The target is Trichoplax methylmalonic aciduria and homocystinuria type D protein, mitochondrial.

Target sequence: MNNAPKDEAKPVKTVSVYTQTTKSPEEIKQAPVGSVECIVQQVPSYYHQSFMELFPSIRCEVGDLNVLTLCQRSKLDSSVYSEDMALEREQLLKNFISASMEIVSKLISAGYWANFIDPASGRAFLGTYCNNTFYETDERYRHLGFKIEDLGCCKAIIHRFWGTNVFVGSIFTDAPIDSPLLKNIFTEDVSKN

Starting minibinder: MSKELRELFEEVLERLKEEPDGPEKIAEEALEKAAKFRAFRGMSKEQAREIVEEILEALAKEQ

In silico complex, binder last:
Amino acid sequence: MNNAPKDEAKPVKTVSVYTQTTKSPEEIKQAPVGSVECIVQQVPSYYHQSFMELFPSIRCEVGDLNVLTLCQRSKLDSSVYSEDMALEREQLLKNFISASMEIVSKLISAGYWANFIDPASGRAFLGTYCNNTFYETDERYRHLGFKIEDLGCCKAIIHRFWGTNVFVGSIFTDAPIDSPLLKNIFTEDVSKN
Amino acid sequence: MSKELRELFEEVLERLKEEPDGPEKIAEEALEKAAKFRAFRGMSKEQAREIVEEILEALAKEQ
């Protein structure tokens, strides 16, 4: 063990963020553990009402609904319980909430509505309590590019490249899908001096 | 709409630079004005404060 980990001599946490507009499928597939993929999609109109039930205080005031799905590549398999996996997922949860607060704040400052789902409760993080949930293993993720596998005793979400080595969370907004804001939501952070 | 909200927070940031010893009053006024916007509907006062603080921090970095 003659090498310190190369990327934390002094931990400036720089997380590589991958998007389909900035990276090829092969680059995303090869992203190292700890990488984040952000998938920006329009919610199909068929599911618009179903998703808006997660946010009753703003229902009927949102036109097109868009989702930013943040996928964190995890070291450990999310479908197999261990104490280490649980500790990893606690950190990934904190990462998601922190990133989501920053993203939502940017979207709101630009004049749009935005909220996200607390992965621990499956409920909207902001706003009035709502009993409707959208957990990481919710069947509706099948319409967002994921597979949901029923293991009998539990369900697992399957990332198209990373399998079950993933933590998935969702941010919802009415910011236009083709806007520079959504296309550059992460690049604007790194481009500012 | 977005122009109005951004202008609100830019004004708040300028006031904070000029009167750093009075940030709670300025923050409370910002929260009161922000609460009228659709994006803040249903948020608790604490949630709205966290969002406003994130926005102001981000705007300060743009300077």

All structures and binding effects here are computed predictions, untested by experiment.

Problem: The first variant changes the binder's S to W at position 2, E to Q at 50 and I to H at 55. In the starting design, our initial reference, S2 touches target G111, E50 grazes target M101, and I55 rests against target S105, I108 and S109. How does the interaction change?

Solution: The predicted interaction is greatly diminished, so the reference stays. No reliable binding pose emerges, leaving the responsible mutation unclear.

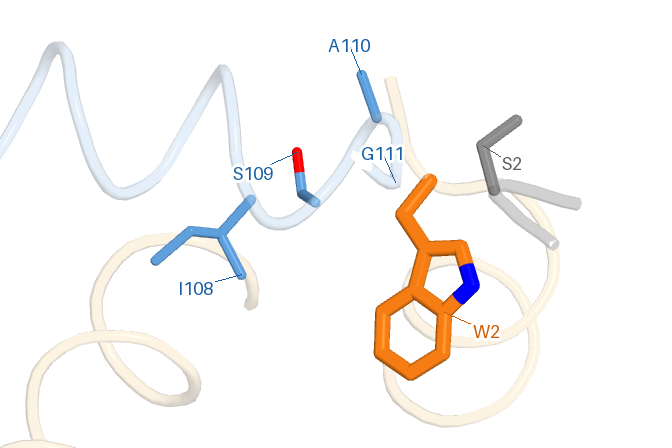
S to W at position 2, overlaid on the reference pose near target G111, with the old side chain gray, the new orange and target residues blue. Only one of the repeated predictions is pictured each time, with dashes for its possible hydrogen bonds; the text follows the consensus of the predictions, so the two can differ.

Problem: Are R to H at position 6, E to D at 54 and I to G at 55 worth keeping? Binder R6 grazes target S109, E54 lies near like-charged target E102, and I55 lies against that target helix.

Solution: No, predicted binding declines sharply, and the binder's placement is uncertain. Glycine may cost packing and helix stability, but its effect is not isolated.

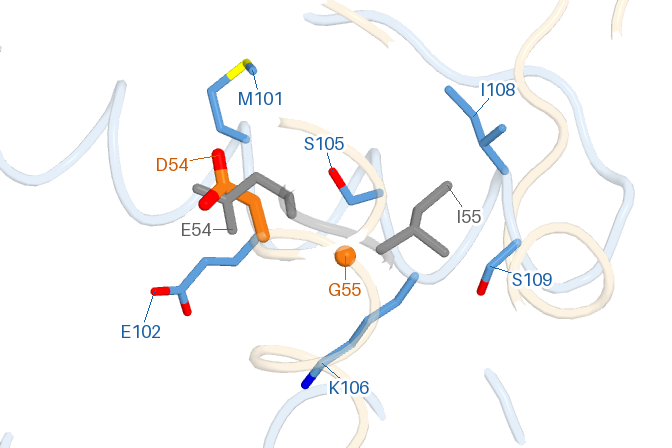
I to G at 55 and E to D at 54, overlaid on the reference pose near target E102 and I108.

Problem: Do I to V at position 51 and E to Y at 54 compromise recognition? In the binder's third helix, I51 touches target M101 and E54 faces target E102.

Solution: No, predicted recognition improves, making this the reference. V51 meets target L126, Y54 covers target M101, E102 and S105, and binder E50 settles against target M101. Replacing charge repulsion with packing plausibly helps, though either mutation could contribute.

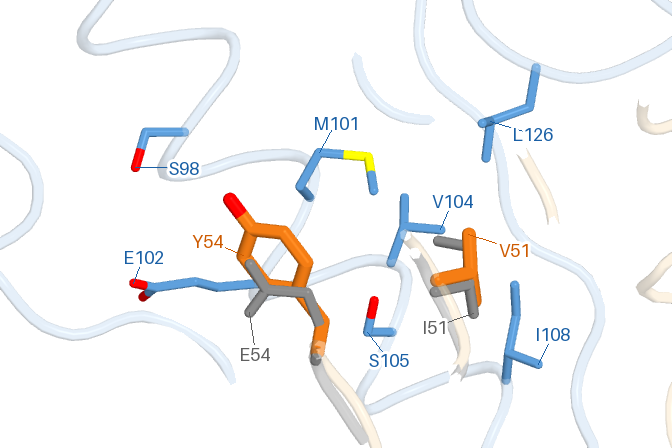
I to V at 51 and E to Y at 54, with target M101, E102, S105 and L126.

Problem: How would S to D at position 2 and A to Y at 58 change engagement? Binder S2 touches target G111, while A58 has no steady partner.

Solution: They strengthen modelled engagement and are carried forward. D2 adds a backbone hydrogen bond with target G111, and Y58 leans on target K106. Binder M1 and R6 gain contacts with target G111 and A110, respectively. Both ends of the binder may now be better anchored.

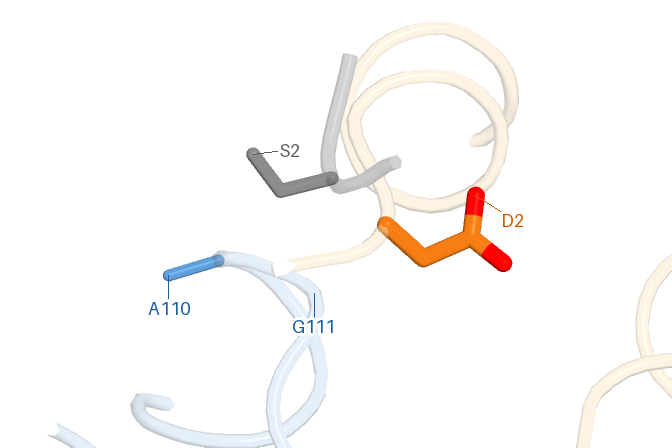
S to D at 2, with target A110 and G111.

Problem: How does binding shift with F to H at position 9 and Y to L at 54? Binder F9 brushes target S109, and Y54 covers target M101, E102 and S105.

Solution: Predicted binding shifts far downward, so the reference stands. Without a dependable pose, contacts cannot explain why.

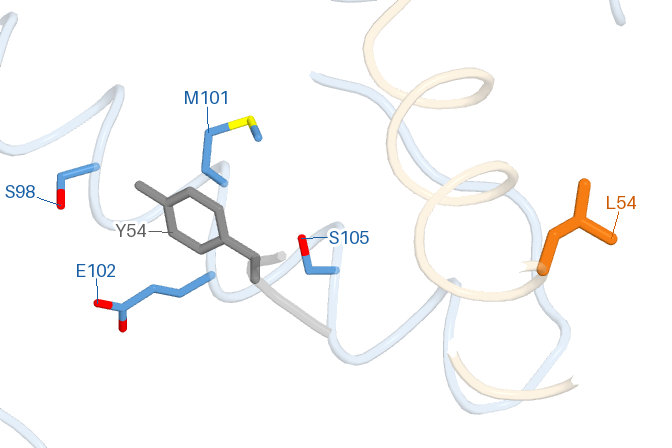
Y to L at 54, overlaid on the reference pose near target M101, E102 and S105.

Problem: How do M to H at position 43 and Y to E at 58 alter the interaction? Binder loop residue M43 touches target L126, and Y58 touches target K106.

Solution: The computed interaction is greatly diminished, and both are dropped. H43 still meets target L126, but E58 finds no steady partner, even though its charge complements target K106. The contacts recently gained by binder M1 and R6 also vanish. Lost aromatic packing or greater polarity at 43 could be responsible.

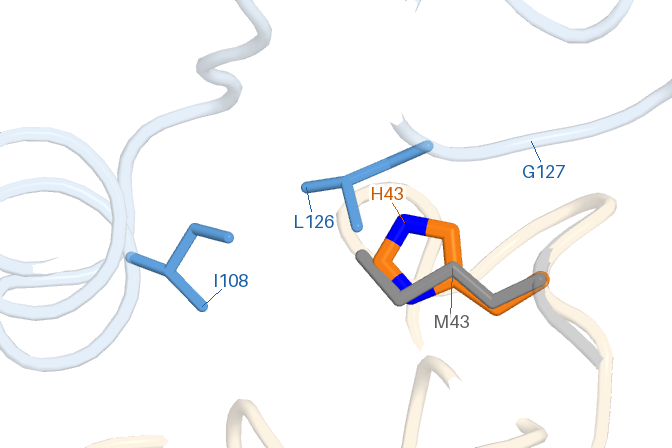
M to H at 43, with target L126 and G127.

Problem: Are R to V at position 6, R to Q at 38 and F to M at 40 worth adopting? Binder R6 touches target A110. In the binder's loop, R38 touches target I58 and forms a salt bridge with target D174, while F40 meets target I108.

Solution: No, expected binding declines steeply, with no clear docking arrangement. Neutral glutamine cannot keep the salt bridge, which is one possible cause.

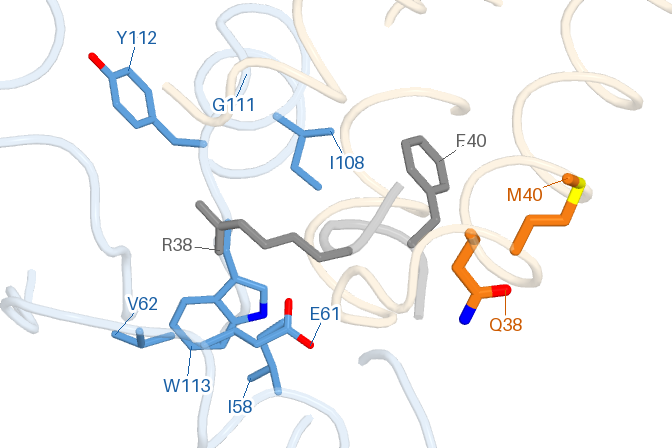
R to Q at 38 and F to M at 40, overlaid on the reference pose near target I58 and I108.

Problem: Do M to P at position 1, R to V at 6 and E to K at 32 compromise recognition? Binder M1 touches target G111 and Y112, R6 touches target A110, and E32 makes no lasting contact.

Solution: No, modelled recognition improves, and this becomes the reference. P1 and V6 keep the same partners and K32 has none, so contacts do not explain the gain.

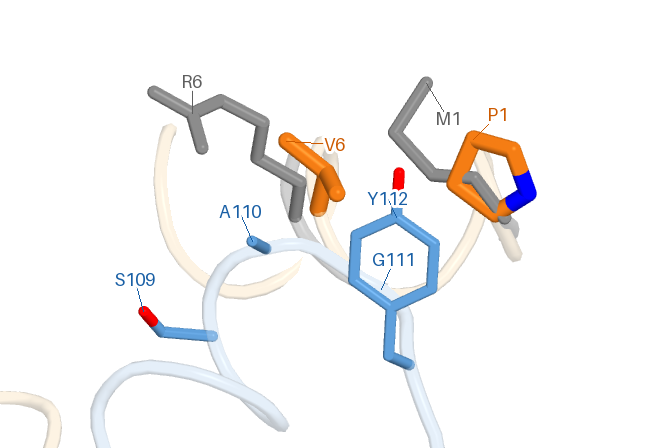
M to P at 1 and R to V at 6, with target A110, G111 and Y112.

Problem: How would Y to L at position 54 and I to S at 55 change engagement? These binder residues together cover target M101, E102, S105, I108 and S109.

Solution: Predicted engagement is about the same, and the reference stays. L54 touches only target M101, while S55 hydrogen-bonds to the backbone of target S105 and touches target S109. Binder V51 trades target L126 for I108, and binder F9 and L59 reach target S109, perhaps compensating for the smaller side chains.

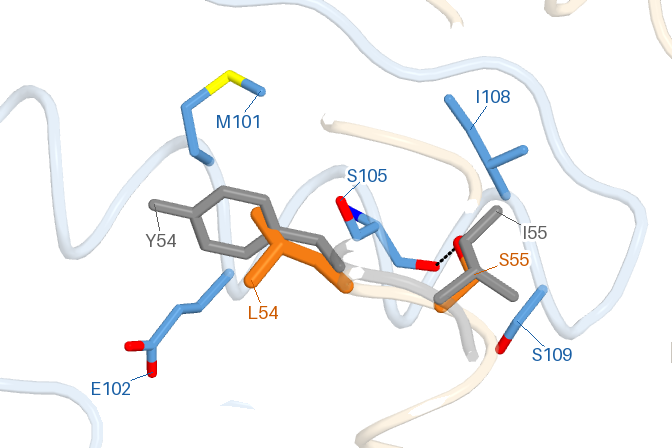
Y to L at 54 and I to S at 55, with target M101, S105 and S109.

Problem: How does binding shift with F to H at position 9, V to A at 12 and I to S at 55? Of these binder residues, only I55 steadily touches the target, at S105, I108 and S109.

Solution: Predicted binding shifts downward, so none is kept. H9 meets target I108 and S109, and S55 again bonds to the backbone of target S105. Since serine was tolerated before, the first-helix mutations may be responsible, perhaps by loosening the binder's core.

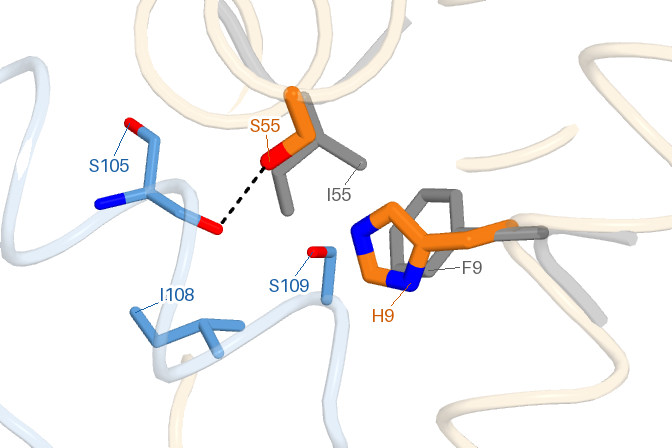
I to S at 55 and F to H at 9, with target S105, I108 and S109.

Problem: How do P to F at position 1 and R to V at 38 alter the interaction? Binder P1 touches target G111 and Y112, while R38 engages target I58 and D174.

Solution: The modelled interaction is much diminished, and the reference holds. The binder cannot be placed reliably. Losing the salt bridge is again a plausible cause.

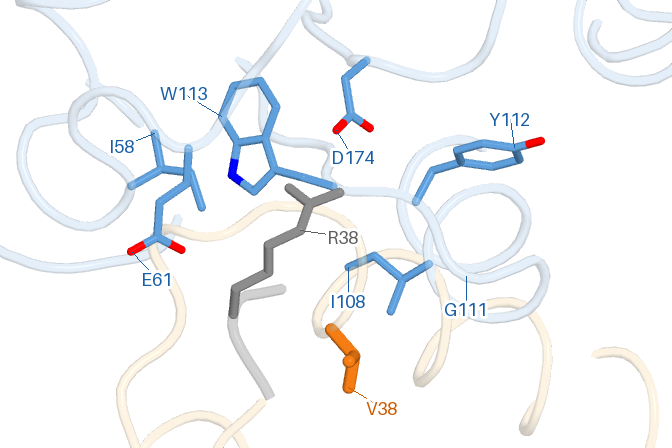
R to V at 38, overlaid on the reference pose near target I58 and D174.

Problem: Are R to P at position 38, E to Q at 50 and Y to L at 54 worth keeping? Binder R38 pairs with target D174, while E50 and Y54 share target M101.

Solution: No, predicted binding declines heavily, and no convincing pose appears. Proline removes the charge and may distort the loop, although the other mutations could contribute.

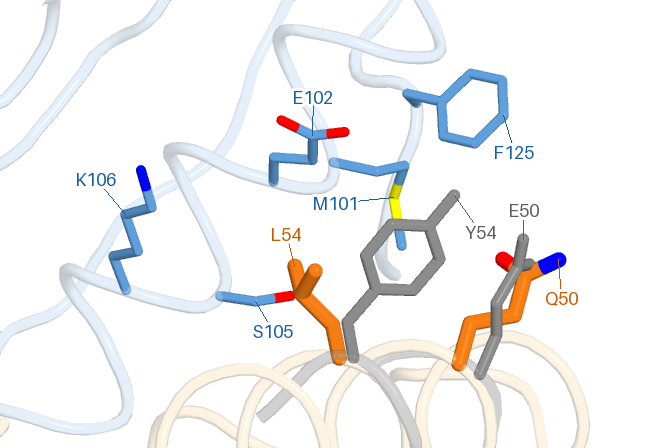
Y to L at 54 and E to Q at 50, overlaid on the reference pose near target M101 and E102.

Problem: Do E to R at position 14 and I to V at 55 compromise recognition? Binder E14 has no steady target partner, while I55 meets target S105, I108 and S109.

Solution: Yes, predicted recognition suffers badly, and neither is kept. The pose is unresolved. Valine offers neither isoleucine's reach nor serine's hydroxyl, but the charge reversal could equally be responsible.

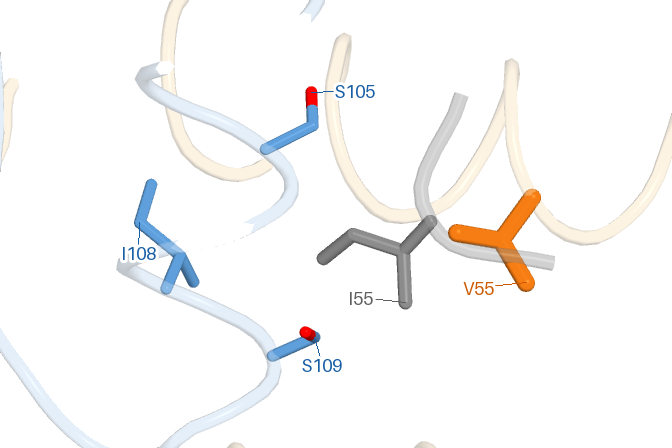
I to V at 55, overlaid on the reference pose near target S105, I108 and S109.

Problem: How would R to S at position 41 and E to D at 50 change engagement? Binder R41 touches target S57 and pairs with target E61, but lies near positively charged target R59. Binder E50 touches target M101.

Solution: Computed engagement is essentially unchanged, so the reference remains. S41 hydrogen-bonds with target S57, and D50 only skims target M101. New bonds and reduced repulsion may offset the lost salt bridge.

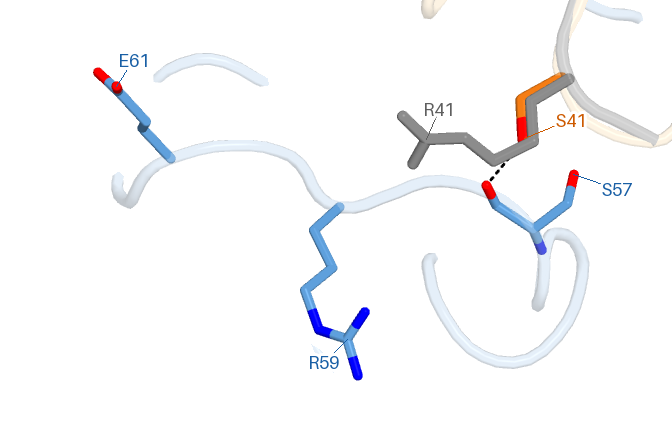
R to S at 41, with target S57, R59 and E61.

Problem: How does binding shift with E to D at position 19 and Y to L at 54? Binder E19 makes no lasting contact, while Y54 covers target M101, E102 and S105.

Solution: Predicted binding hardly shifts, and the reference stays. D19 has no partner, and L54 retains only target M101. This suggests that an uncharged side chain reaching that methionine can suffice.

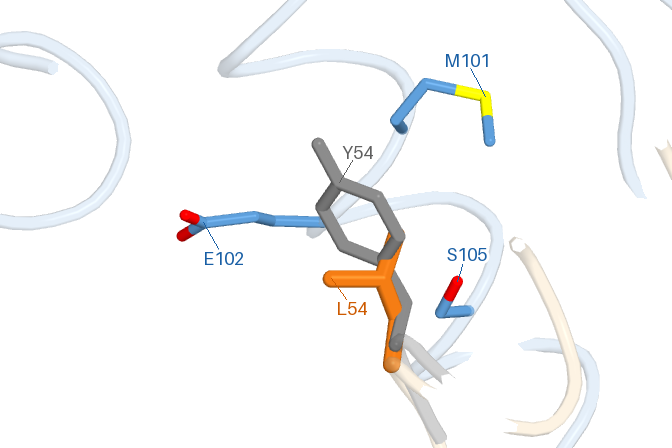
Y to L at 54, with target M101, E102 and S105.

Problem: How do E to Q at position 50 and I to S at 55 alter the interaction? Binder E50 meets target M101, and I55 meets target S105, I108 and S109.

Solution: The predicted interaction is roughly unaltered, so neither is adopted. Q50 just brushes target M101. S55 bonds to the backbone of target S105, while binder F9 and V51 reach target I108, possibly replacing the lost packing.

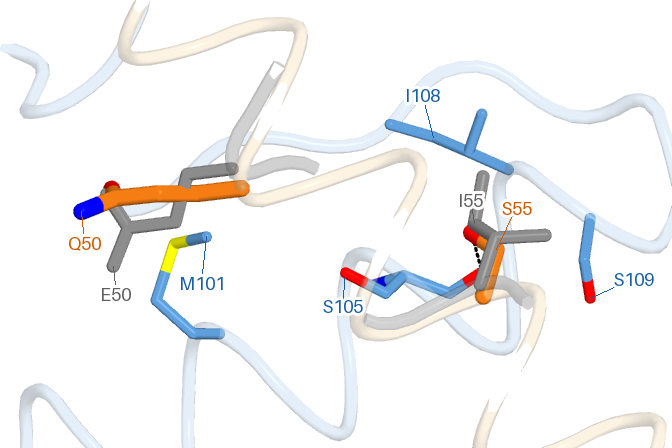
I to S at 55 and E to Q at 50, with target M101, S105 and I108.

Problem: Are A to E at position 39, R to Q at 41 and Y to F at 54 worth keeping? Binder A39 touches target I108, R41 pairs with target E61, and Y54 covers target M101, E102 and S105.

Solution: No, expected binding declines greatly, with no trustworthy pose. Positions 41 and 54 tolerate other mutations, so a charge beside hydrophobic target I108 is a plausible but unproven cause.

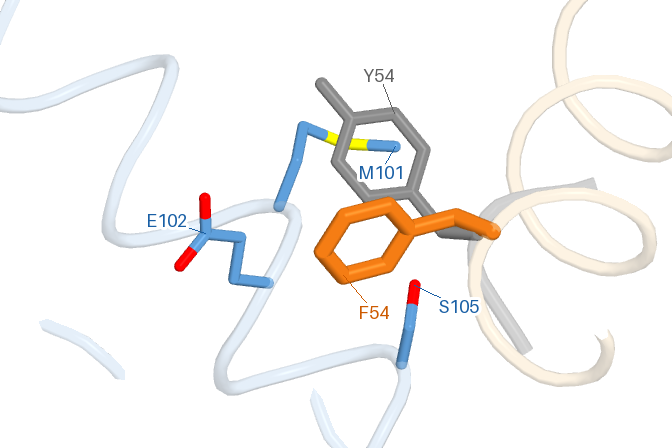
Y to F at 54, overlaid on the reference pose near target M101, E102 and S105.

The best design is the eighth variant, carrying P1, D2, V6, K32, V51, Y54 and Y58, and it is predicted to bind far better than the start.

Final sequence: PDKELVELFEEVLERLKEEPDGPEKIAEEALKKAAKFRAFRGMSKEQAREVVEYILEYLAKEQ

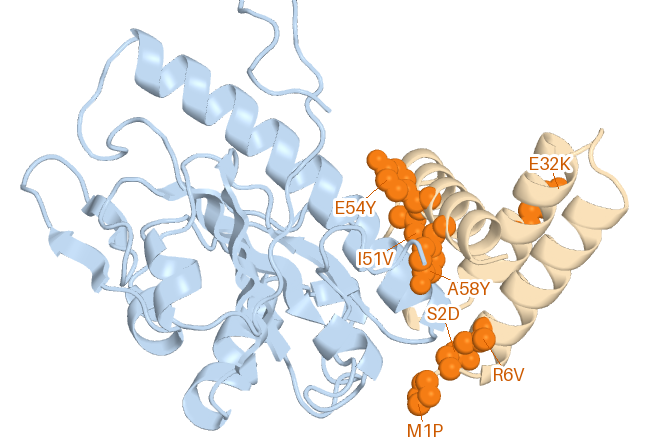
The final complex, with the target pale blue, the binder pale orange and mutated side chains as orange spheres.

The predictions favor a binder helix lying along target M101 to S109, with valine at 51, uncharged tyrosine or leucine at 54, isoleucine at 55 and tyrosine at 58. Serine can serve at 55 in some combinations. At the binder's tip, P1, D2 and V6 fit against target A110 to Y112. In the binder's loop, they favor positive R38 for target D174, nonpolar A39 and F40 for target I108, and M43 for target L126, with binder G42 and Q47 hydrogen-bonding to the target backbone. Binder positions 41 and 50 appear more forgiving.

The predictions argue against replacing binder R38, placing glutamate at 39 or 58, using histidine at 9 or 43, or putting histidine, glycine or valine at 55. Each of these warnings rests on variants with several mutations.